The target was a DUF4286 domain-containing protein from Endozoicomonas, possibly shown as a single domain of a longer chain; DUF stands for "domain of unknown function". The binder was a nanobody, a single antibody domain that meets its target mainly through three loops, CDR1, CDR2 and CDR3. Both chains are numbered sequentially from their first residue, so binder numbers do not follow antibody schemes.

Target sequence: MIYEVNCMIPASRRDEFLGWLELHVKQLLRIDGFEDATISCLNEDERLPDEHAGFCVQYFLKDSSSFDHYLQEHASTMRQDGLNRFGSDLKIYRRLLSSPVFSSQ

The site combined helical residues, from Phe67 to Asn84, with strand residues Tyr3, Ile92, Tyr93, Arg94 and Leu96 and the loop residue Arg47. It offered greasy patches (Phe67, Leu71, Leu96), polar groups (Gln72, Ser76) and three arginines (Arg47, Arg79, Arg94).

Starting nanobody: QVQLVESGGGLVQPRGSLRLSCAASGFFEDVLGYSWYRQAPGKEREMVSTITVEGDITNYSDSVKGRFTISRDNAKNTVYLHMNSLKPEDTAVYYCNAFVLDEDPWGQGTQVTVSS

In the starting model, binder Phe99 in CDR3 lay against target Leu71, Ala75, Arg79 and Arg94. Binder Asp102 formed a salt bridge with Arg47, and Asp104 did so with Arg79 and Arg94. CDR1 and CDR2 covered the helical side. All structures here are models, and each variant was judged by computed interface scores, not by measured affinity.

The first variant combined Ser35→Trp in CDR1, Ile57→Thr in CDR2 and Asn97→Gln in CDR3. It ranked far worse, and the incumbent stayed. Ser35 had hydrogen-bonded to target Ser76, Ile57 had covered Gln72, and Asn97 had hydrogen-bonded to Arg79. The model could not place the variant reliably, so its new contacts are unknown. The bulk of tryptophan in place of a small serine may have contributed, but the three effects cannot be separated.

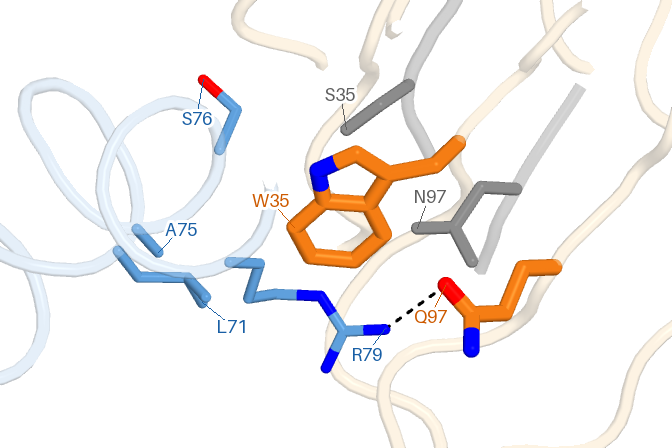
Ser35→Trp and Asn97→Gln are shown near target Leu71, Ala75, Ser76 and Arg79, with old side chains gray, new ones orange and target residues blue. These views use one predicted model apiece and draw its polar contacts as dashes; the text counts only contacts that most of the models share.

Next came Leu32→Met in CDR1 plus Phe99→Tyr and Asp104→Gly in CDR3. Predicted binding was sharply reduced, and the incumbent was kept. Leu32 had rested on target Phe67 and Leu71, and Phe99 on its mixed greasy and arginine surface. No trustworthy placement emerged for the trio. Asp104→Gly removed a negative charge facing two arginines, a plausible part of the loss, though not an isolated one.

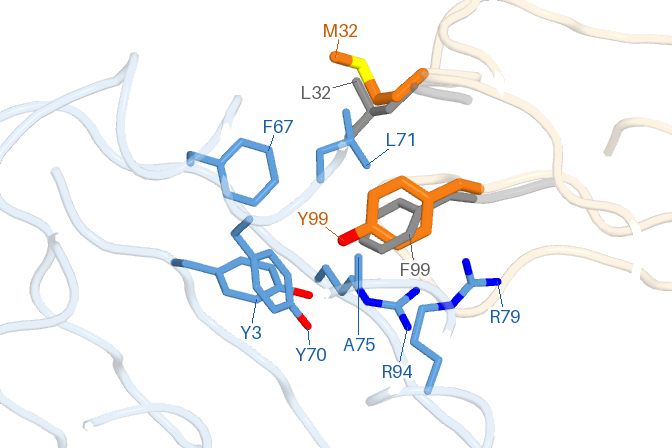
Phe99→Tyr and Leu32→Met are laid onto the earlier pose, near target Tyr3, Phe67, Tyr70, Leu71, Ala75, Arg79 and Arg94.

A single replacement followed, Val100→Gly in CDR3. It was predicted to be strongly deleterious and was not carried forward. Val100 had reached target Arg94 through a backbone hydrogen bond, which glycine could in principle also make. With no dependable pose, the contacts do not settle the matter; glycine's added flexibility may have unsettled the loop.

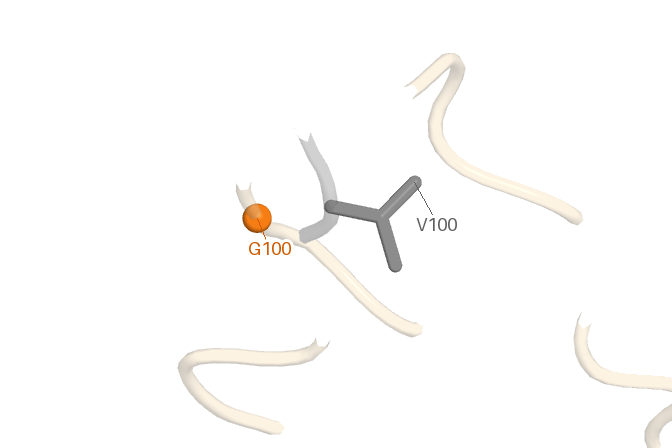
Val100→Gly is laid onto the earlier pose, with no target residue close enough to be drawn.

The fourth variant joined Asn97→Ser, Ala98→Pro and Asp102→Ser, all in CDR3. Its computed binding went down by a large margin, leaving the incumbent in place. Asn97 had bonded to target Arg79, Ala98 had only grazed that arginine, and Asp102 had paired with Arg47. The variant's own contacts could not be read with confidence. Serine carries no charge to answer Arg47, which may have hurt, but proline's rigidity is an equally open possibility.

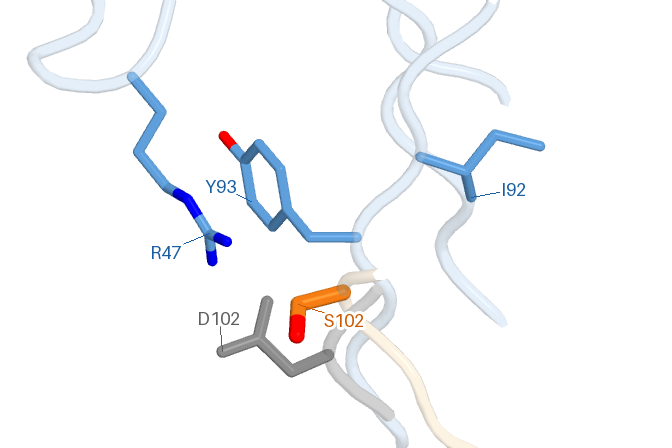
Asp102→Ser is laid onto the earlier pose, near target Arg47, Ile92 and Tyr93.

Then Ser35→Asn, Ile57→Ser and Phe99→Thr were tried together. The variant ranked far worse and was set aside. The old side chains had served target Ser76, Gln72 and the Leu71–Arg94 surface respectively, and the new complex had no reliable pose. Two of the replacements exchanged greasy side chains for smaller, more polar ones, so lost hydrophobic cover is a reasonable suspicion, shared among the edits.

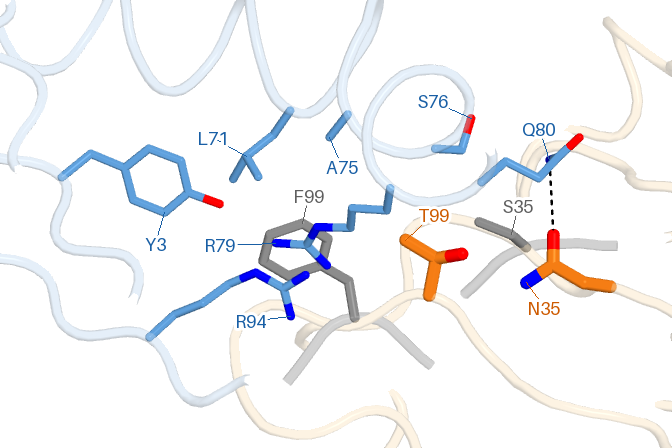
Phe99→Thr and Ser35→Asn are shown near target Tyr3, Leu71, Ala75, Ser76, Arg79, Gln80 and Arg94.

Position 100 was revisited with Val100→Thr. Predicted binding was greatly improved, and this variant became the incumbent. The backbone hydrogen bond to target Arg94 was present before and after, so the listed contacts do not explain the gain. Threonine is close to valine in size but carries a hydroxyl, and that polarity may have suited the loop better.

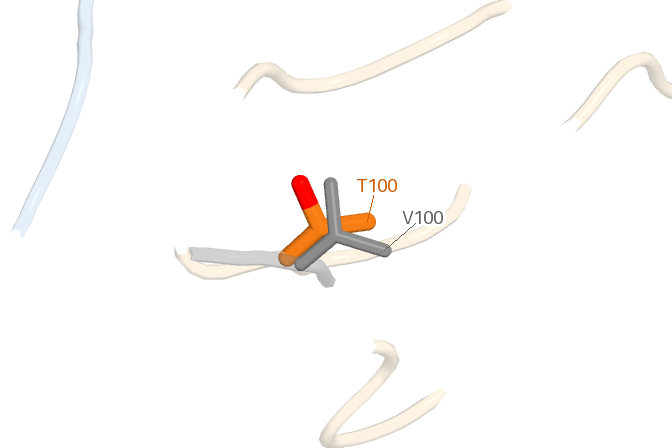
Val100→Thr is shown in CDR3, with no target residue close enough to be drawn.

On that background came Leu32→Val in CDR1 with Thr50→Asn and Ile57→Val in CDR2. The combination was predicted to be highly deleterious, and the incumbent held. Leu32 had covered target Phe67 and Leu71, Ile57 had covered Gln72, and Thr50 had made only slight contact with Gln72 and Ser76. The variant's placement was too uncertain to interpret. Valine is shorter than leucine or isoleucine and may have filled the surface less well.

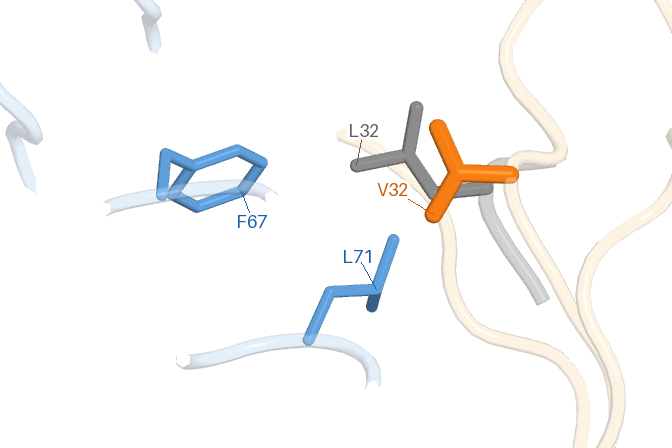
Leu32→Val is laid onto the earlier pose, near target Phe67 and Leu71.

The next variant carried Phe99→Asp, Leu101→Asp and Glu103→Lys, all in CDR3. It ranked far worse and was dropped. Leu101 had joined its backbone to that of target Arg94 and rested its side chain on Leu96, while Glu103 had made only marginal contact with Ile92. No confident arrangement replaced these. An aspartate at 101 would put charge against greasy Leu96, a likely but unproven share of the trouble.

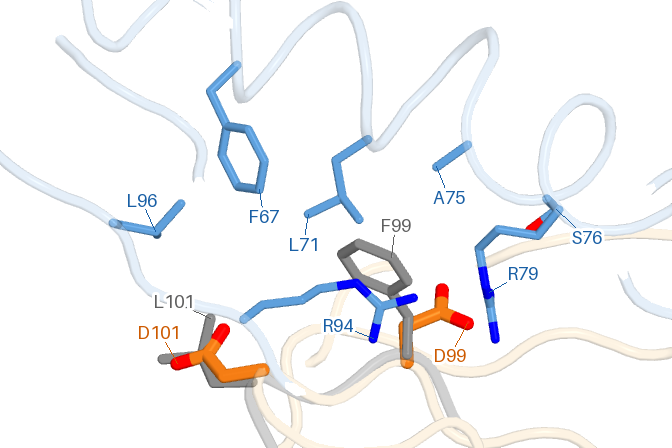
Phe99→Asp and Leu101→Asp are laid onto the earlier pose, near target Phe67, Leu71, Ala75, Ser76, Arg79, Arg94 and Leu96.

Position 103 was then changed alone, Glu103→Gly. Computed binding went up, and the variant was carried forward as the incumbent. Where glutamate had made little contact, glycine's backbone hydrogen-bonded to the backbone of target Ile92 and also to Arg94. Without a side chain, the loop could probably lie closer to the strand.

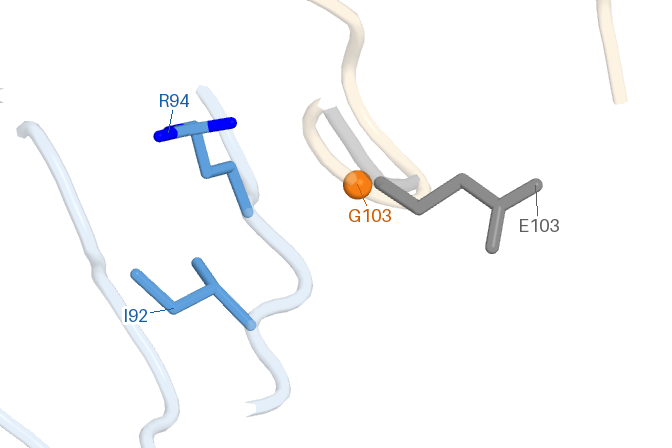
Glu103→Gly is shown near target Ile92 and Arg94.

Another single replacement, Phe99→Glu, ranked worse, so the incumbent remained. Phenylalanine had touched target Phe67, Leu71, Ala75, Arg79 and Arg94. Glutamate gained a hydrogen bond to Tyr3 and a salt bridge with Arg94, and still lay against both arginines, but it gave up the greasy residues. Binder Leu32 also lost Phe67, and Gly103 its bond to Arg94. The new charge pairing apparently did not repay the lost aromatic contact.

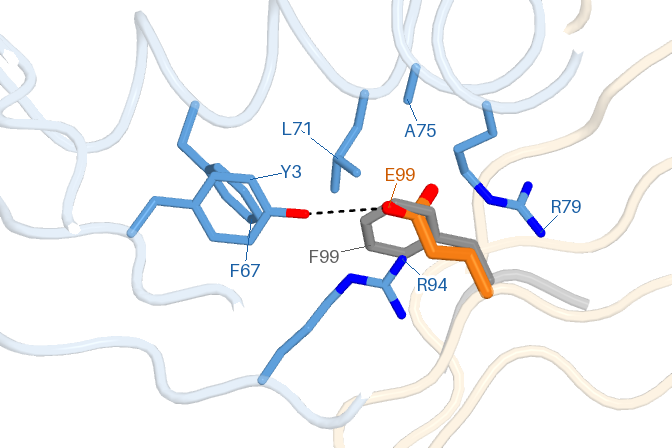
Phe99→Glu is shown near target Tyr3, Phe67, Leu71, Ala75, Arg79 and Arg94.

Thr52→Tyr and Asn59→Trp in CDR2 were next combined with Asp104→Tyr in CDR3. Predicted binding was drastically reduced, and the incumbent was retained. Thr52 had sat on target Leu71 and Gln72, Asn59 had hydrogen-bonded to the backbone of Gln72 and to Glu73, and Asp104 had bridged Arg79 and Arg94. The resulting pose was not dependable. Three large aromatics replacing compact polar or charged residues may have crowded the site.

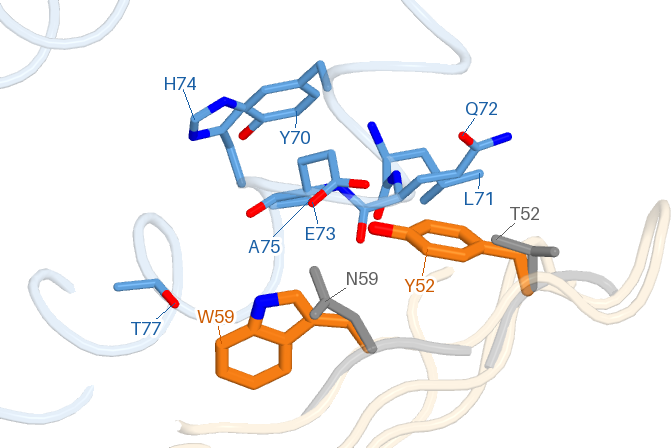
Thr52→Tyr and Asn59→Trp are laid onto the earlier pose, near target Tyr70, Leu71, Gln72, Glu73, His74, Ala75 and Thr77.

The variant with Ser35→Ile, Thr50→Ile and Asn59→Ser was also far down the computed ranking, and it did not advance. Here the pose could be read. Ser35 and Thr50 had each hydrogen-bonded to target Ser76; the isoleucines touched Ser76 and Leu71 instead, without those bonds. Ser59 only skimmed Gln72 and Glu73, losing asparagine's bonds. Exchanging polar partners for greasy ones probably suited this stretch poorly, though the contributions stay mixed.

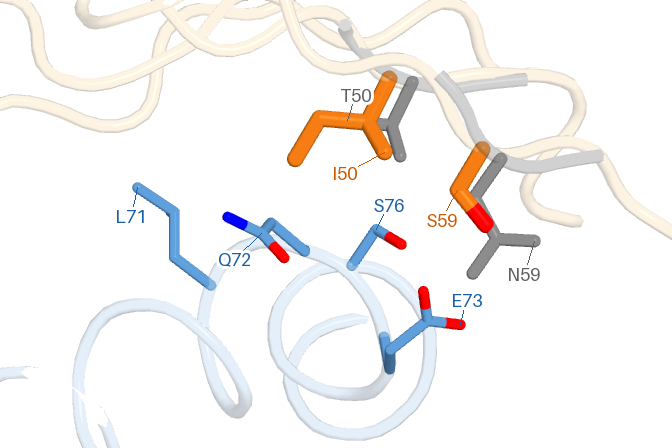
Thr50→Ile and Asn59→Ser are shown near target Leu71, Gln72, Glu73 and Ser76.

Gly103→Met tested the glycine on its own. It was predicted to be severely deleterious, and the incumbent survived. Both backbone hydrogen bonds, to target Ile92 and Arg94, disappeared, leaving methionine with only a faint touch on Ile92. The added side chain probably held the backbone away from the strand.

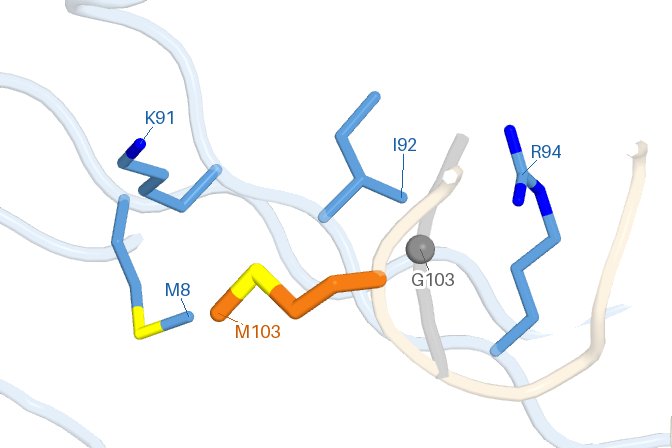
Gly103→Met is shown near target Met8, Lys91, Ile92 and Arg94.

Ile57→Val, Asn97→Thr and Phe99→Asn formed the next variant. It ranked far worse, and the incumbent was unchanged. The replaced residues had engaged target Gln72, Arg79 and the Phe67–Arg94 surface in turn, but no believable pose showed what followed. Asparagine offers neither the size nor the aromatic ring of phenylalanine, which may account for part of the drop.

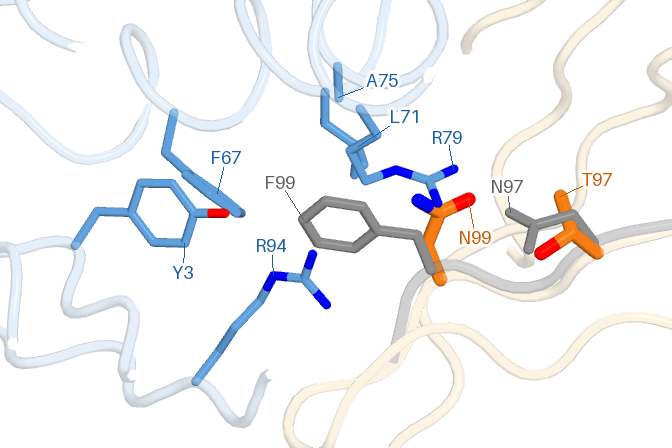
Phe99→Asn and Asn97→Thr are laid onto the earlier pose, near target Tyr3, Phe67, Leu71, Ala75, Arg79 and Arg94.

Glu54→Asp and Ile57→Leu in CDR2 were then paired with Asp102→Glu in CDR3. The trio was predicted to be beneficial and became the incumbent. Residue 54 had no steady target contact in either form, Leu57 still covered target Gln72, and Glu102 kept the salt bridge with Arg47. Nearby, Thr58 gained a backbone hydrogen bond to Gln72, Phe99 reached Tyr3, and Asn59 exchanged its bond to Glu73's side chain for one to that residue's backbone. All three replacements conserved character, which may be why the contacts held; which one helped is unknown.

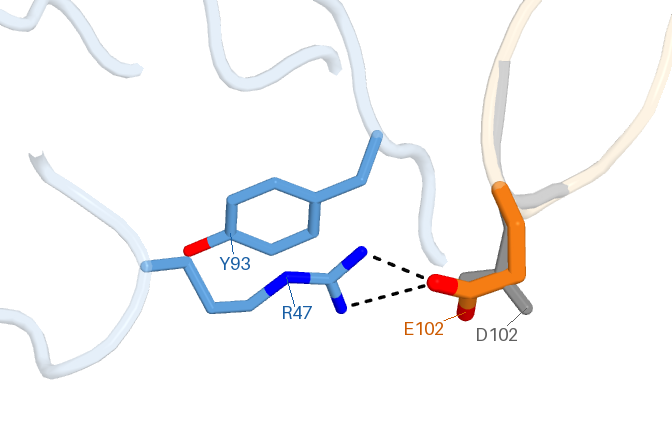
Asp102→Glu is shown near target Arg47 and Tyr93.

The last variant brought together Leu32→Thr, Leu101→Arg and Glu102→Met. Predicted binding fell heavily, and the incumbent stood. Leu32 had covered target Phe67 and Leu71, Leu101 had rested on Arg94 and Leu96, and Glu102 had paired with Arg47. The model offered no firm pose. Arginine at 101 would bring positive charge towards Arg94, and methionine could not pair with Arg47; either may have contributed.

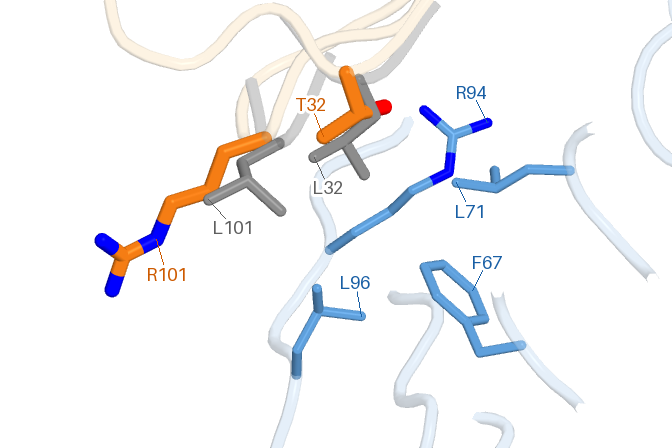
Leu101→Arg and Leu32→Thr are laid onto the earlier pose, near target Phe67, Leu71, Arg94 and Leu96.

The best design overall was therefore the variant with Glu54→Asp, Ile57→Leu and Asp102→Glu, which also carried Val100→Thr and Glu103→Gly. It was predicted to bind far better than the starting nanobody.

Final nanobody: QVQLVESGGGLVQPRGSLRLSCAASGFFEDVLGYSWYRQAPGKEREMVSTITVDGDLTNYSDSVKGRFTISRDNAKNTVYLHMNSLKPEDTAVYYCNAFTLEGDPWGQGTQVTVSS

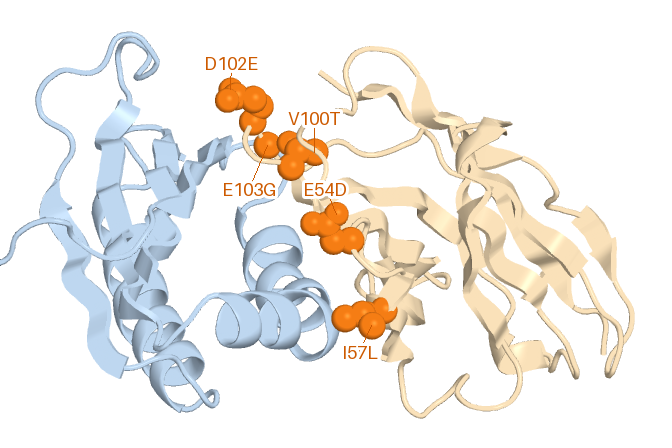
The whole final complex is shown with the target pale blue, the binder pale orange and the side chains that differ from the start as orange spheres.

For this target, the predictions favored a CDR3 that joined greasy contact with negative charge. The clearest evidence came from single replacements: threonine at 100 over valine, with glycine poor there; glycine at 103 over glutamate or methionine; and phenylalanine at 99 over glutamate. Acids at 102 and 104 faced the target's arginines, and leucine at 101 met Leu96. Variants lacking these features ranked worse, but always alongside other changes. On the helical side, the favored design kept leucine at 32 and 57, compact threonines at 50 and 52, and asparagines at 59 and 97; the alternatives failed only in combinations, so these preferences are tentative. The models advise against side-chain bulk at 103 and, less certainly, against positive charge near the arginines or large aromatics in CDR2.